Researcher: Which surface does this minibinder cover on its target, a BON domain-containing protein from Nocardioides?

The target sequence is: MGWMTRLLGGSGRSDAQVEAQLVSAVRALPGVTDSDLVLRTDASGGGSLRGHVAVTGPAAFEQALAAVGRVLGRDGGRIAVYAVGRLPDGSVVAPTDVGFRSRPSGAELHERYR

The starting binder is: MSLEKFTKKTKRKVLQMLEAEFGEKEAKKYMKYFKRVKKKYKKLEELSSYAIFLAVVEEYRKAA

In silico complex, binder last:
Amino acid sequence: MGWMTRLLGGSGRSDAQVEAQLVSAVRALPGVTDSDLVLRTDASGGGSLRGHVAVTGPAAFEQALAAVGRVLGRDGGRIAVYAVGRLPDGSVVAPTDVGFRSRPSGAELHERYR
Amino acid sequence: MSLEKFTKKTKRKVLQMLEAEFGEKEAKKYMKYFKRVKKKYKKLEELSSYAIFLAVVEEYRKAA
Repeated sequence: MGWMTRLLGGSGRSDAQVEAQLVSAVRALPGVTDSDLVLRTDASGGGSLRGHVAVTGPAAFEQALAAVGRVLGRDGGRIAVYAVGRLPDGSVVAPTDVGFRSRPSGAELHERYR
Repeated sequence: MSLEKFTKKTKRKVLQMLEAEFGEKEAKKYMKYFKRVKKKYKKLEELSSYAIFLAVVEEYRKAA
């Protein structure tokens, strides 16, 4: 079975293109020391962004969330963001630690960090 | 913080890490081993959330 390309919410970008943009944007941030973000979408147009982001502190994790929101944009409303930050001391920062009520969508990140 | 509050917070953090690593459905399978990790480590509160996450993953993999 070969690979297949999907368009993310009518954005004109493939899943692979969006994932590459997410990885590049997050890894470029000064407080991000590692990232293993993976974007997966299903046939219904929903999807998830998963991974641990190694960050120097909670502020760097917020910057990573902002970058995710920027890349996904308003079209990311069906993408659930499961990403968490991992601090050097082994503590974990999740989106709910920085003011989200629950796991955010890409569109919610875009709106929060416009 | 009380041990009850620590355990509840830590369980939530470990679940968030499992979901981030494996997805929601698989994370539930791993989370069943949290109780075993809790019993195995006499002073769970001395471990970081990430260390407990790794221990849960290890316990799952040993059982599979």

Modeller: It covers a patch of strands, their neighbouring loops and a little of a helix, mostly using its own first and third helices. Every structure and binding effect here is a computational prediction, not a measurement. Each step is compared with the parent, meaning the best design so far.

Researcher: What does F53Y do?

Modeller: Binder F53, in the third helix, rests against target H52. Predicted binding is essentially unchanged, so the starting design remains the parent. Tyrosine keeps the ring contact, while binder Q16 loses a hydrogen bond to target T96.

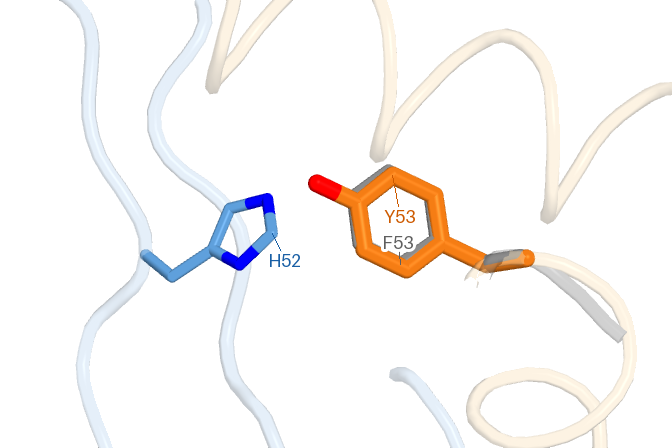
F53Y beside target H52, with the old side chain in gray, the new one in orange and target residues in blue. Only one of the repeated predictions is pictured each time, with dashes for its possible hydrogen bonds; the text goes by what most predictions agree on, which may be fewer bonds.

Researcher: And the same substitution in the first helix, F22Y?

Modeller: Binder F22 only grazes target R50. The variant is predicted to bind far more weakly and is dropped. Tyrosine makes the same marginal contact, so the contacts do not explain the loss.

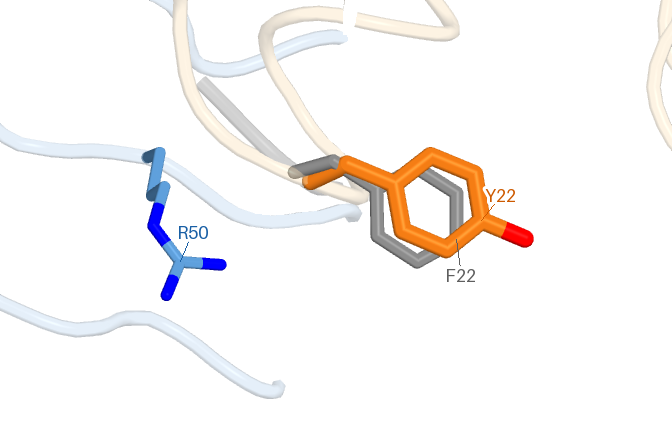
F22Y shown with target R50.

Researcher: What about K13M?

Modeller: Binder K13, in the first helix, lies against target V92, hydrogen bonds to its backbone and forms a salt bridge with target D97. The mutation is expected to reduce affinity sharply, so lysine stays. No reliable bound arrangement emerges, plausibly because methionine offers neither the charge nor the hydrogen bond donor.

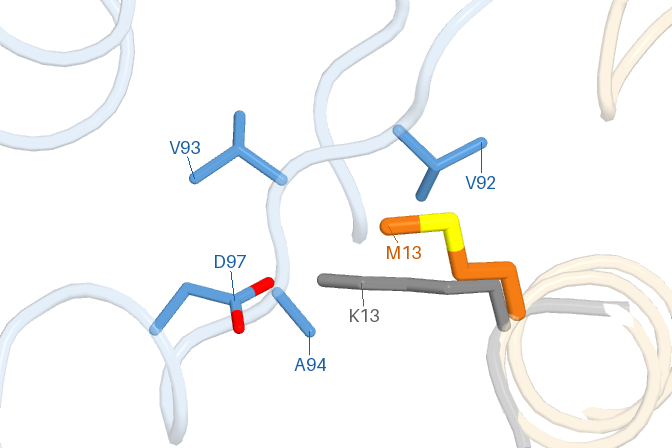
K13M with target V92, V93, A94 and D97.

Researcher: How does E21K fare?

Modeller: Binder E21, in the first helix, sits near the similarly charged target D36, and its backbone hydrogen bonds to target R50. This variant is predicted to bind more tightly and becomes the parent. K21 forms a salt bridge with D36. Turning repulsion into attraction probably explains the gain, even though binder Q16 loses its hydrogen bond to target T96.

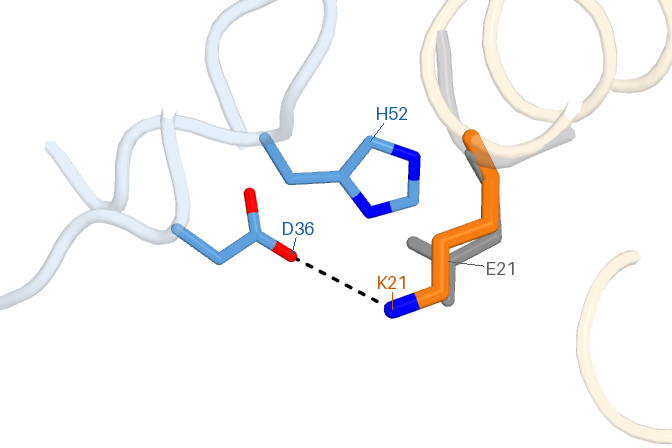
E21K with target D36 and H52.

Researcher: What happens with Q16R?

Modeller: In this parent, binder Q16 in the first helix just brushes target V84, A94 and T96. Arginine underperforms in silico and is not kept. It skims V84 and A94 but no longer T96, suggesting that the longer, charged side chain finds no useful partner.

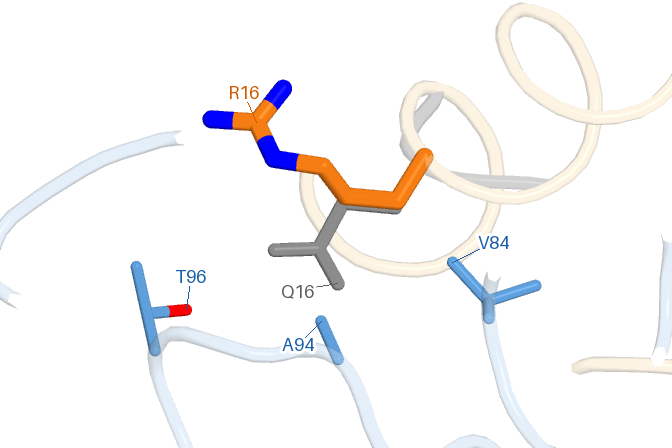
Q16R near target V84, A94 and T96.

Researcher: And Y50R on the binder?

Modeller: Binder Y50, in the third helix, leans on target R86 and G90 and shares a backbone-to-backbone hydrogen bond with G90. The mutation is predicted to impair binding severely and is discarded. The binder's placement becomes uncertain. A likely cause is that a packing ring gives way to a positive charge beside the positive R86.

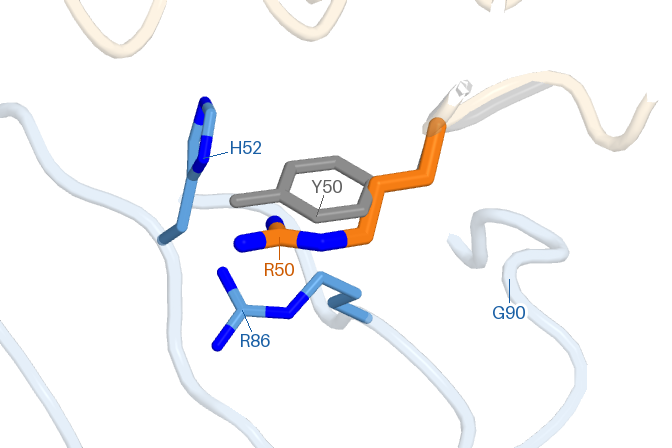
Y50R laid onto the parent's pose, with target H52, R86 and G90.

Researcher: What does A20F bring?

Modeller: Binder A20, in the first helix, nestles against target V84 while its backbone hydrogen bonds to that of target G51. Much weaker binding is predicted, and alanine stays. The variant has no dependable pose, perhaps because a bulky ring cannot fit where the backbones approach so closely.

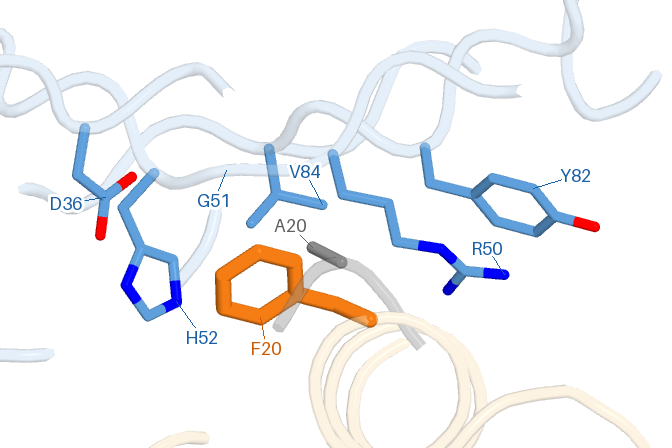
A20F among target D36, R50, G51, H52, Y82 and V84.

Researcher: What about F53Y on the parent carrying E21K?

Modeller: Binder F53 still rests against target H52. Here the mutation is expected to enhance affinity, and E21K/F53Y becomes the parent. Tyrosine packs against the same histidine, with no new contact to explain the gain. Since it made no clear difference in the starting design, its value may depend on the surrounding sequence.

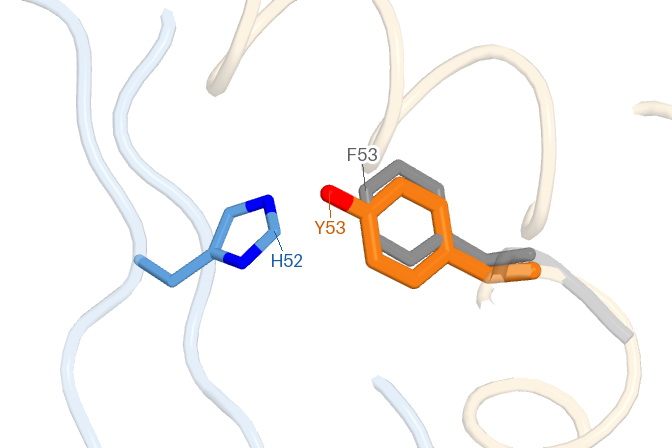
F53Y in the E21K background, beside target H52.

Researcher: How does K13L compare?

Modeller: Binder K13 has its packing and hydrogen bond with target V92 and its salt bridge with target D97. Leucine underperforms badly in silico and is rejected. It retains only the packing. Binder R12 picks up a salt bridge with D97, and the backbone of binder F22 loses a hydrogen bond to target R50. Apparently a neighbouring charge cannot make up for losing lysine's polar tip.

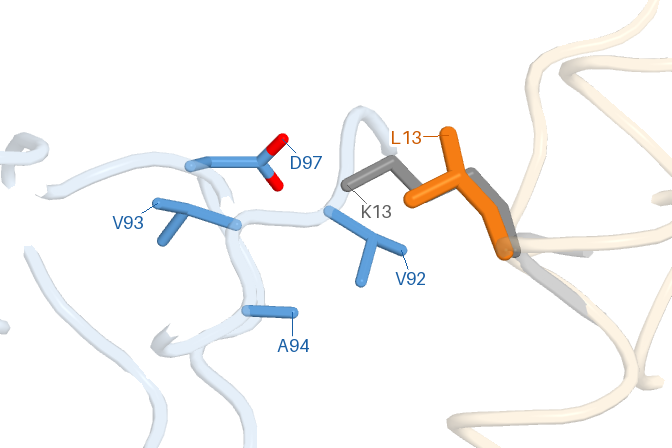
K13L with target V92, V93, A94 and D97.

Researcher: What is the effect of L54K?

Modeller: Binder L54, in the third helix, has no persistent contact with the target. Predicted affinity stays about level, so the parent stands. Lysine makes no lasting contact either, and a salt bridge that appears between binder E19 and target R103 brings no evident benefit.

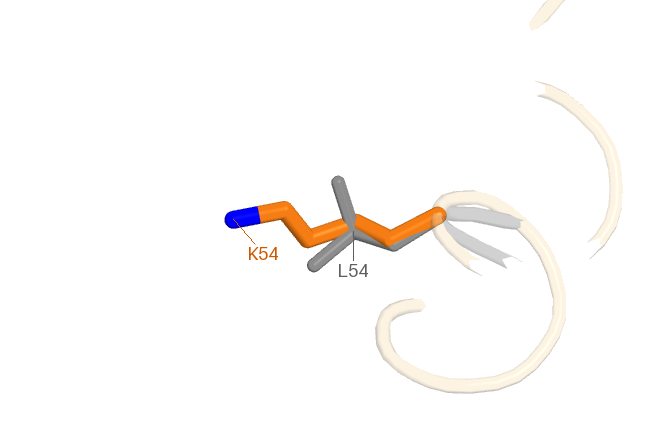
L54K, with no target residue close enough to be drawn.

Researcher: And K11R?

Modeller: Binder K11, in the first helix, does not consistently reach the target. The variant performs much like the parent in silico and is not adopted. Arginine preserves the charge and also lacks a steady partner, which probably explains the result.

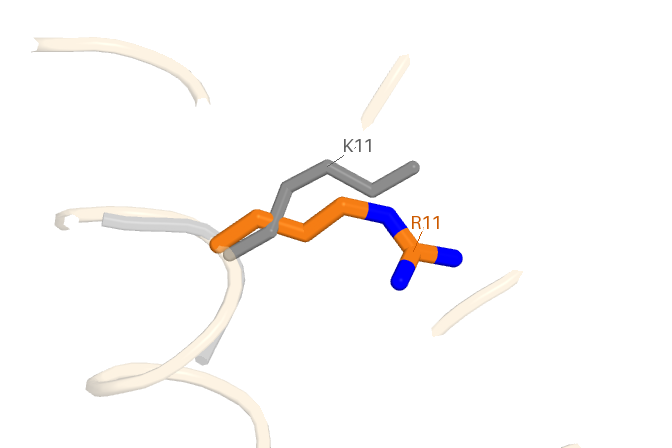
K11R, with no target residue near enough to show.

Researcher: What about reversing a charge with K5E?

Modeller: Binder K5, early in the first helix, has no stable target contact. The mutation is expected to leave affinity about the same, and the parent is retained. Glutamate does not engage the target either, so the sign of the charge seems to matter little here.

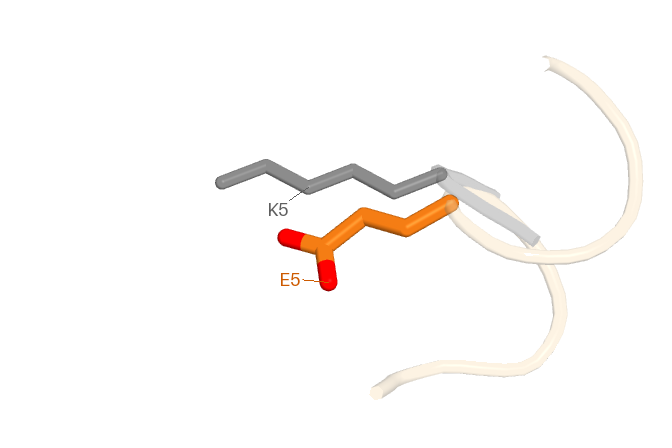
K5E, with no target residue within drawing range.

Researcher: How does Y50D turn out?

Modeller: Binder Y50 supplies packing against target R86 and G90, plus the backbone link to G90. With aspartate, the design is predicted to bind far more weakly, so tyrosine stays. No trustworthy pose is found, although an acid could in principle pair with R86. As both charges fare poorly here, losing the ring looks like the shared problem.

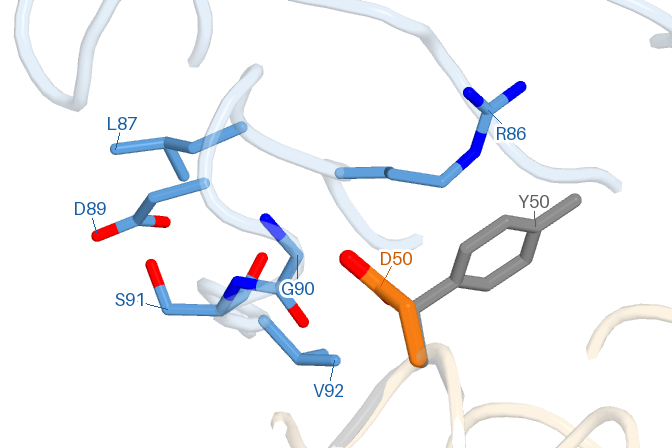
Y50D laid onto the parent's pose, with target R86, L87, D89, G90, S91 and V92.

Researcher: And A20L?

Modeller: Binder A20 sits against target V84, backbone bonded to target G51. Leucine is predicted to impair binding greatly and is set aside. As with phenylalanine, the bound position is uncertain. Aromatic and aliphatic replacements behave alike, which points to size as the likely limit.

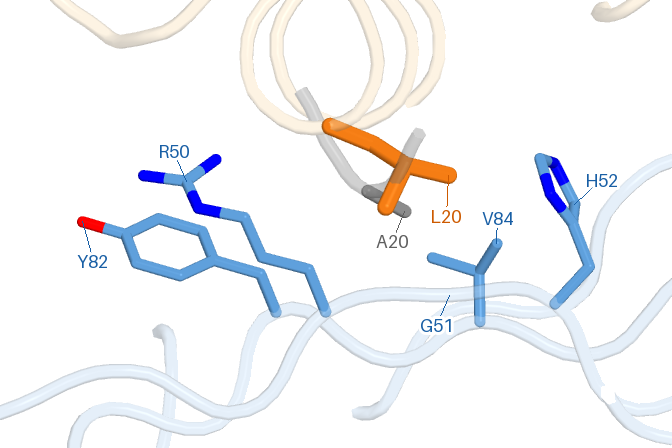
A20L among target R50, G51, H52, Y82 and V84.

Researcher: What does M17E change?

Modeller: Binder M17, in the first helix, fits against target H52, R86 and V92, and its backbone hydrogen bonds to H52. A large reduction in affinity is expected, so methionine is kept. Glutamate forms a salt bridge with R86 and still touches V92, but gives up H52. Binder K13 also loses its packing on V92, and binder K21 and E24 lose their salt bridges to target D36 and R103, respectively. Methionine's flexible, nonpolar side chain probably helps seat the wider interface.

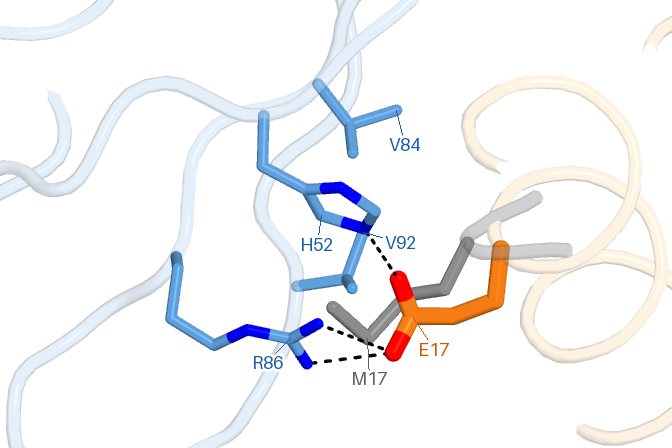
M17E with target H52, V84, R86 and V92.

Researcher: What happens with K13R?

Modeller: Binder K13 pairs with target D97, lies along target V92 and donates a hydrogen bond to the V92 backbone. The arginine variant is predicted to bind more weakly and is not carried forward. It keeps the salt bridge and packing but lacks the hydrogen bond. The loss is smaller than with methionine or leucine, suggesting that charge helps and that lysine's particular geometry matters too.

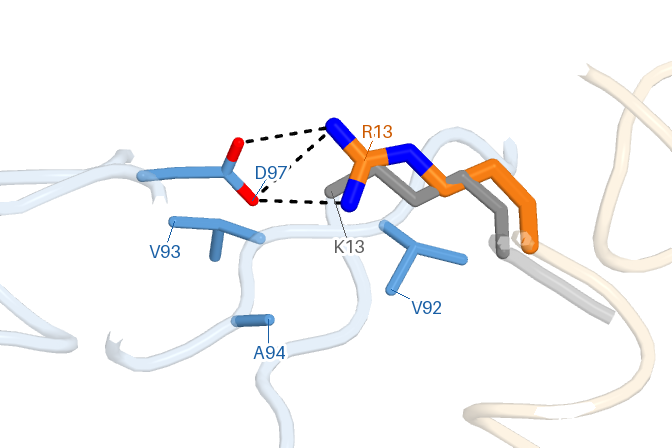
K13R with target V92, V93, A94 and D97.

Researcher: And Q16I?

Modeller: Binder Q16 makes only glancing contact with target V84, A94 and T96. Isoleucine underperforms by a wide margin in silico, leaving the parent in place. It packs against V84, but binder K13 loses its hydrogen bond to the target V92 backbone. The branched side chain may shift the helix enough to disturb that bond.

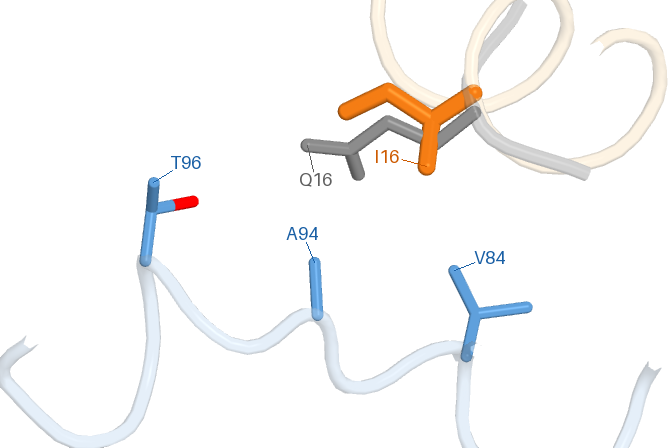
Q16I near target V84, A94 and T96.

Researcher: Which design comes out best overall?

Modeller: It is E21K/F53Y, which has a confidently modelled interface and is predicted to bind far more tightly than the starting design.

Its sequence is: MSLEKFTKKTKRKVLQMLEAKFGEKEAKKYMKYFKRVKKKYKKLEELSSYAIYLAVVEEYRKAA

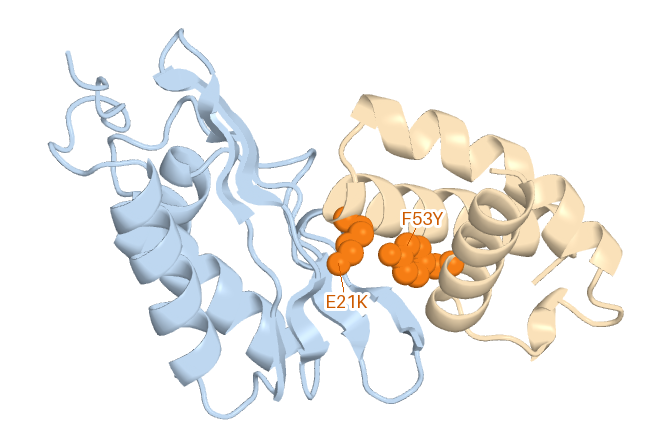
The whole final complex, with the target in pale blue, the binder in pale orange and the E21K/F53Y side chains as orange spheres.

Researcher: So what does this target want from a binder?

Modeller: On the binder's first helix, the predictions favor lysine at 13 to reach target D97 and the V92 backbone, and methionine at 17 to pack against target H52, R86 and V92. They favor a small alanine at 20, where the backbone meets target G51, and a positive lysine at 21 facing target D36. On the third helix, they favor tyrosine at 50 against target R86 and G90, and tyrosine at 53 against target H52, at least alongside binder K21.

Binder E19 and E24 also lie against target Y82, E24 pairs with target R103, and binder S48 touches target G90, though no step tests those positions. The mutations at binder positions 5, 11 and 54, which lack steady target contacts, make little predicted difference.

The predictions argue against bulk at binder position 20, an uncharged residue or even arginine at 13, an acid at 17, and trading the ring at 50 for a charge. They also favor keeping binder Q16 and F22, whose modest contacts understate their sensitivity. A new salt bridge or packing contact seems worthwhile on this surface only when the key interactions around it survive.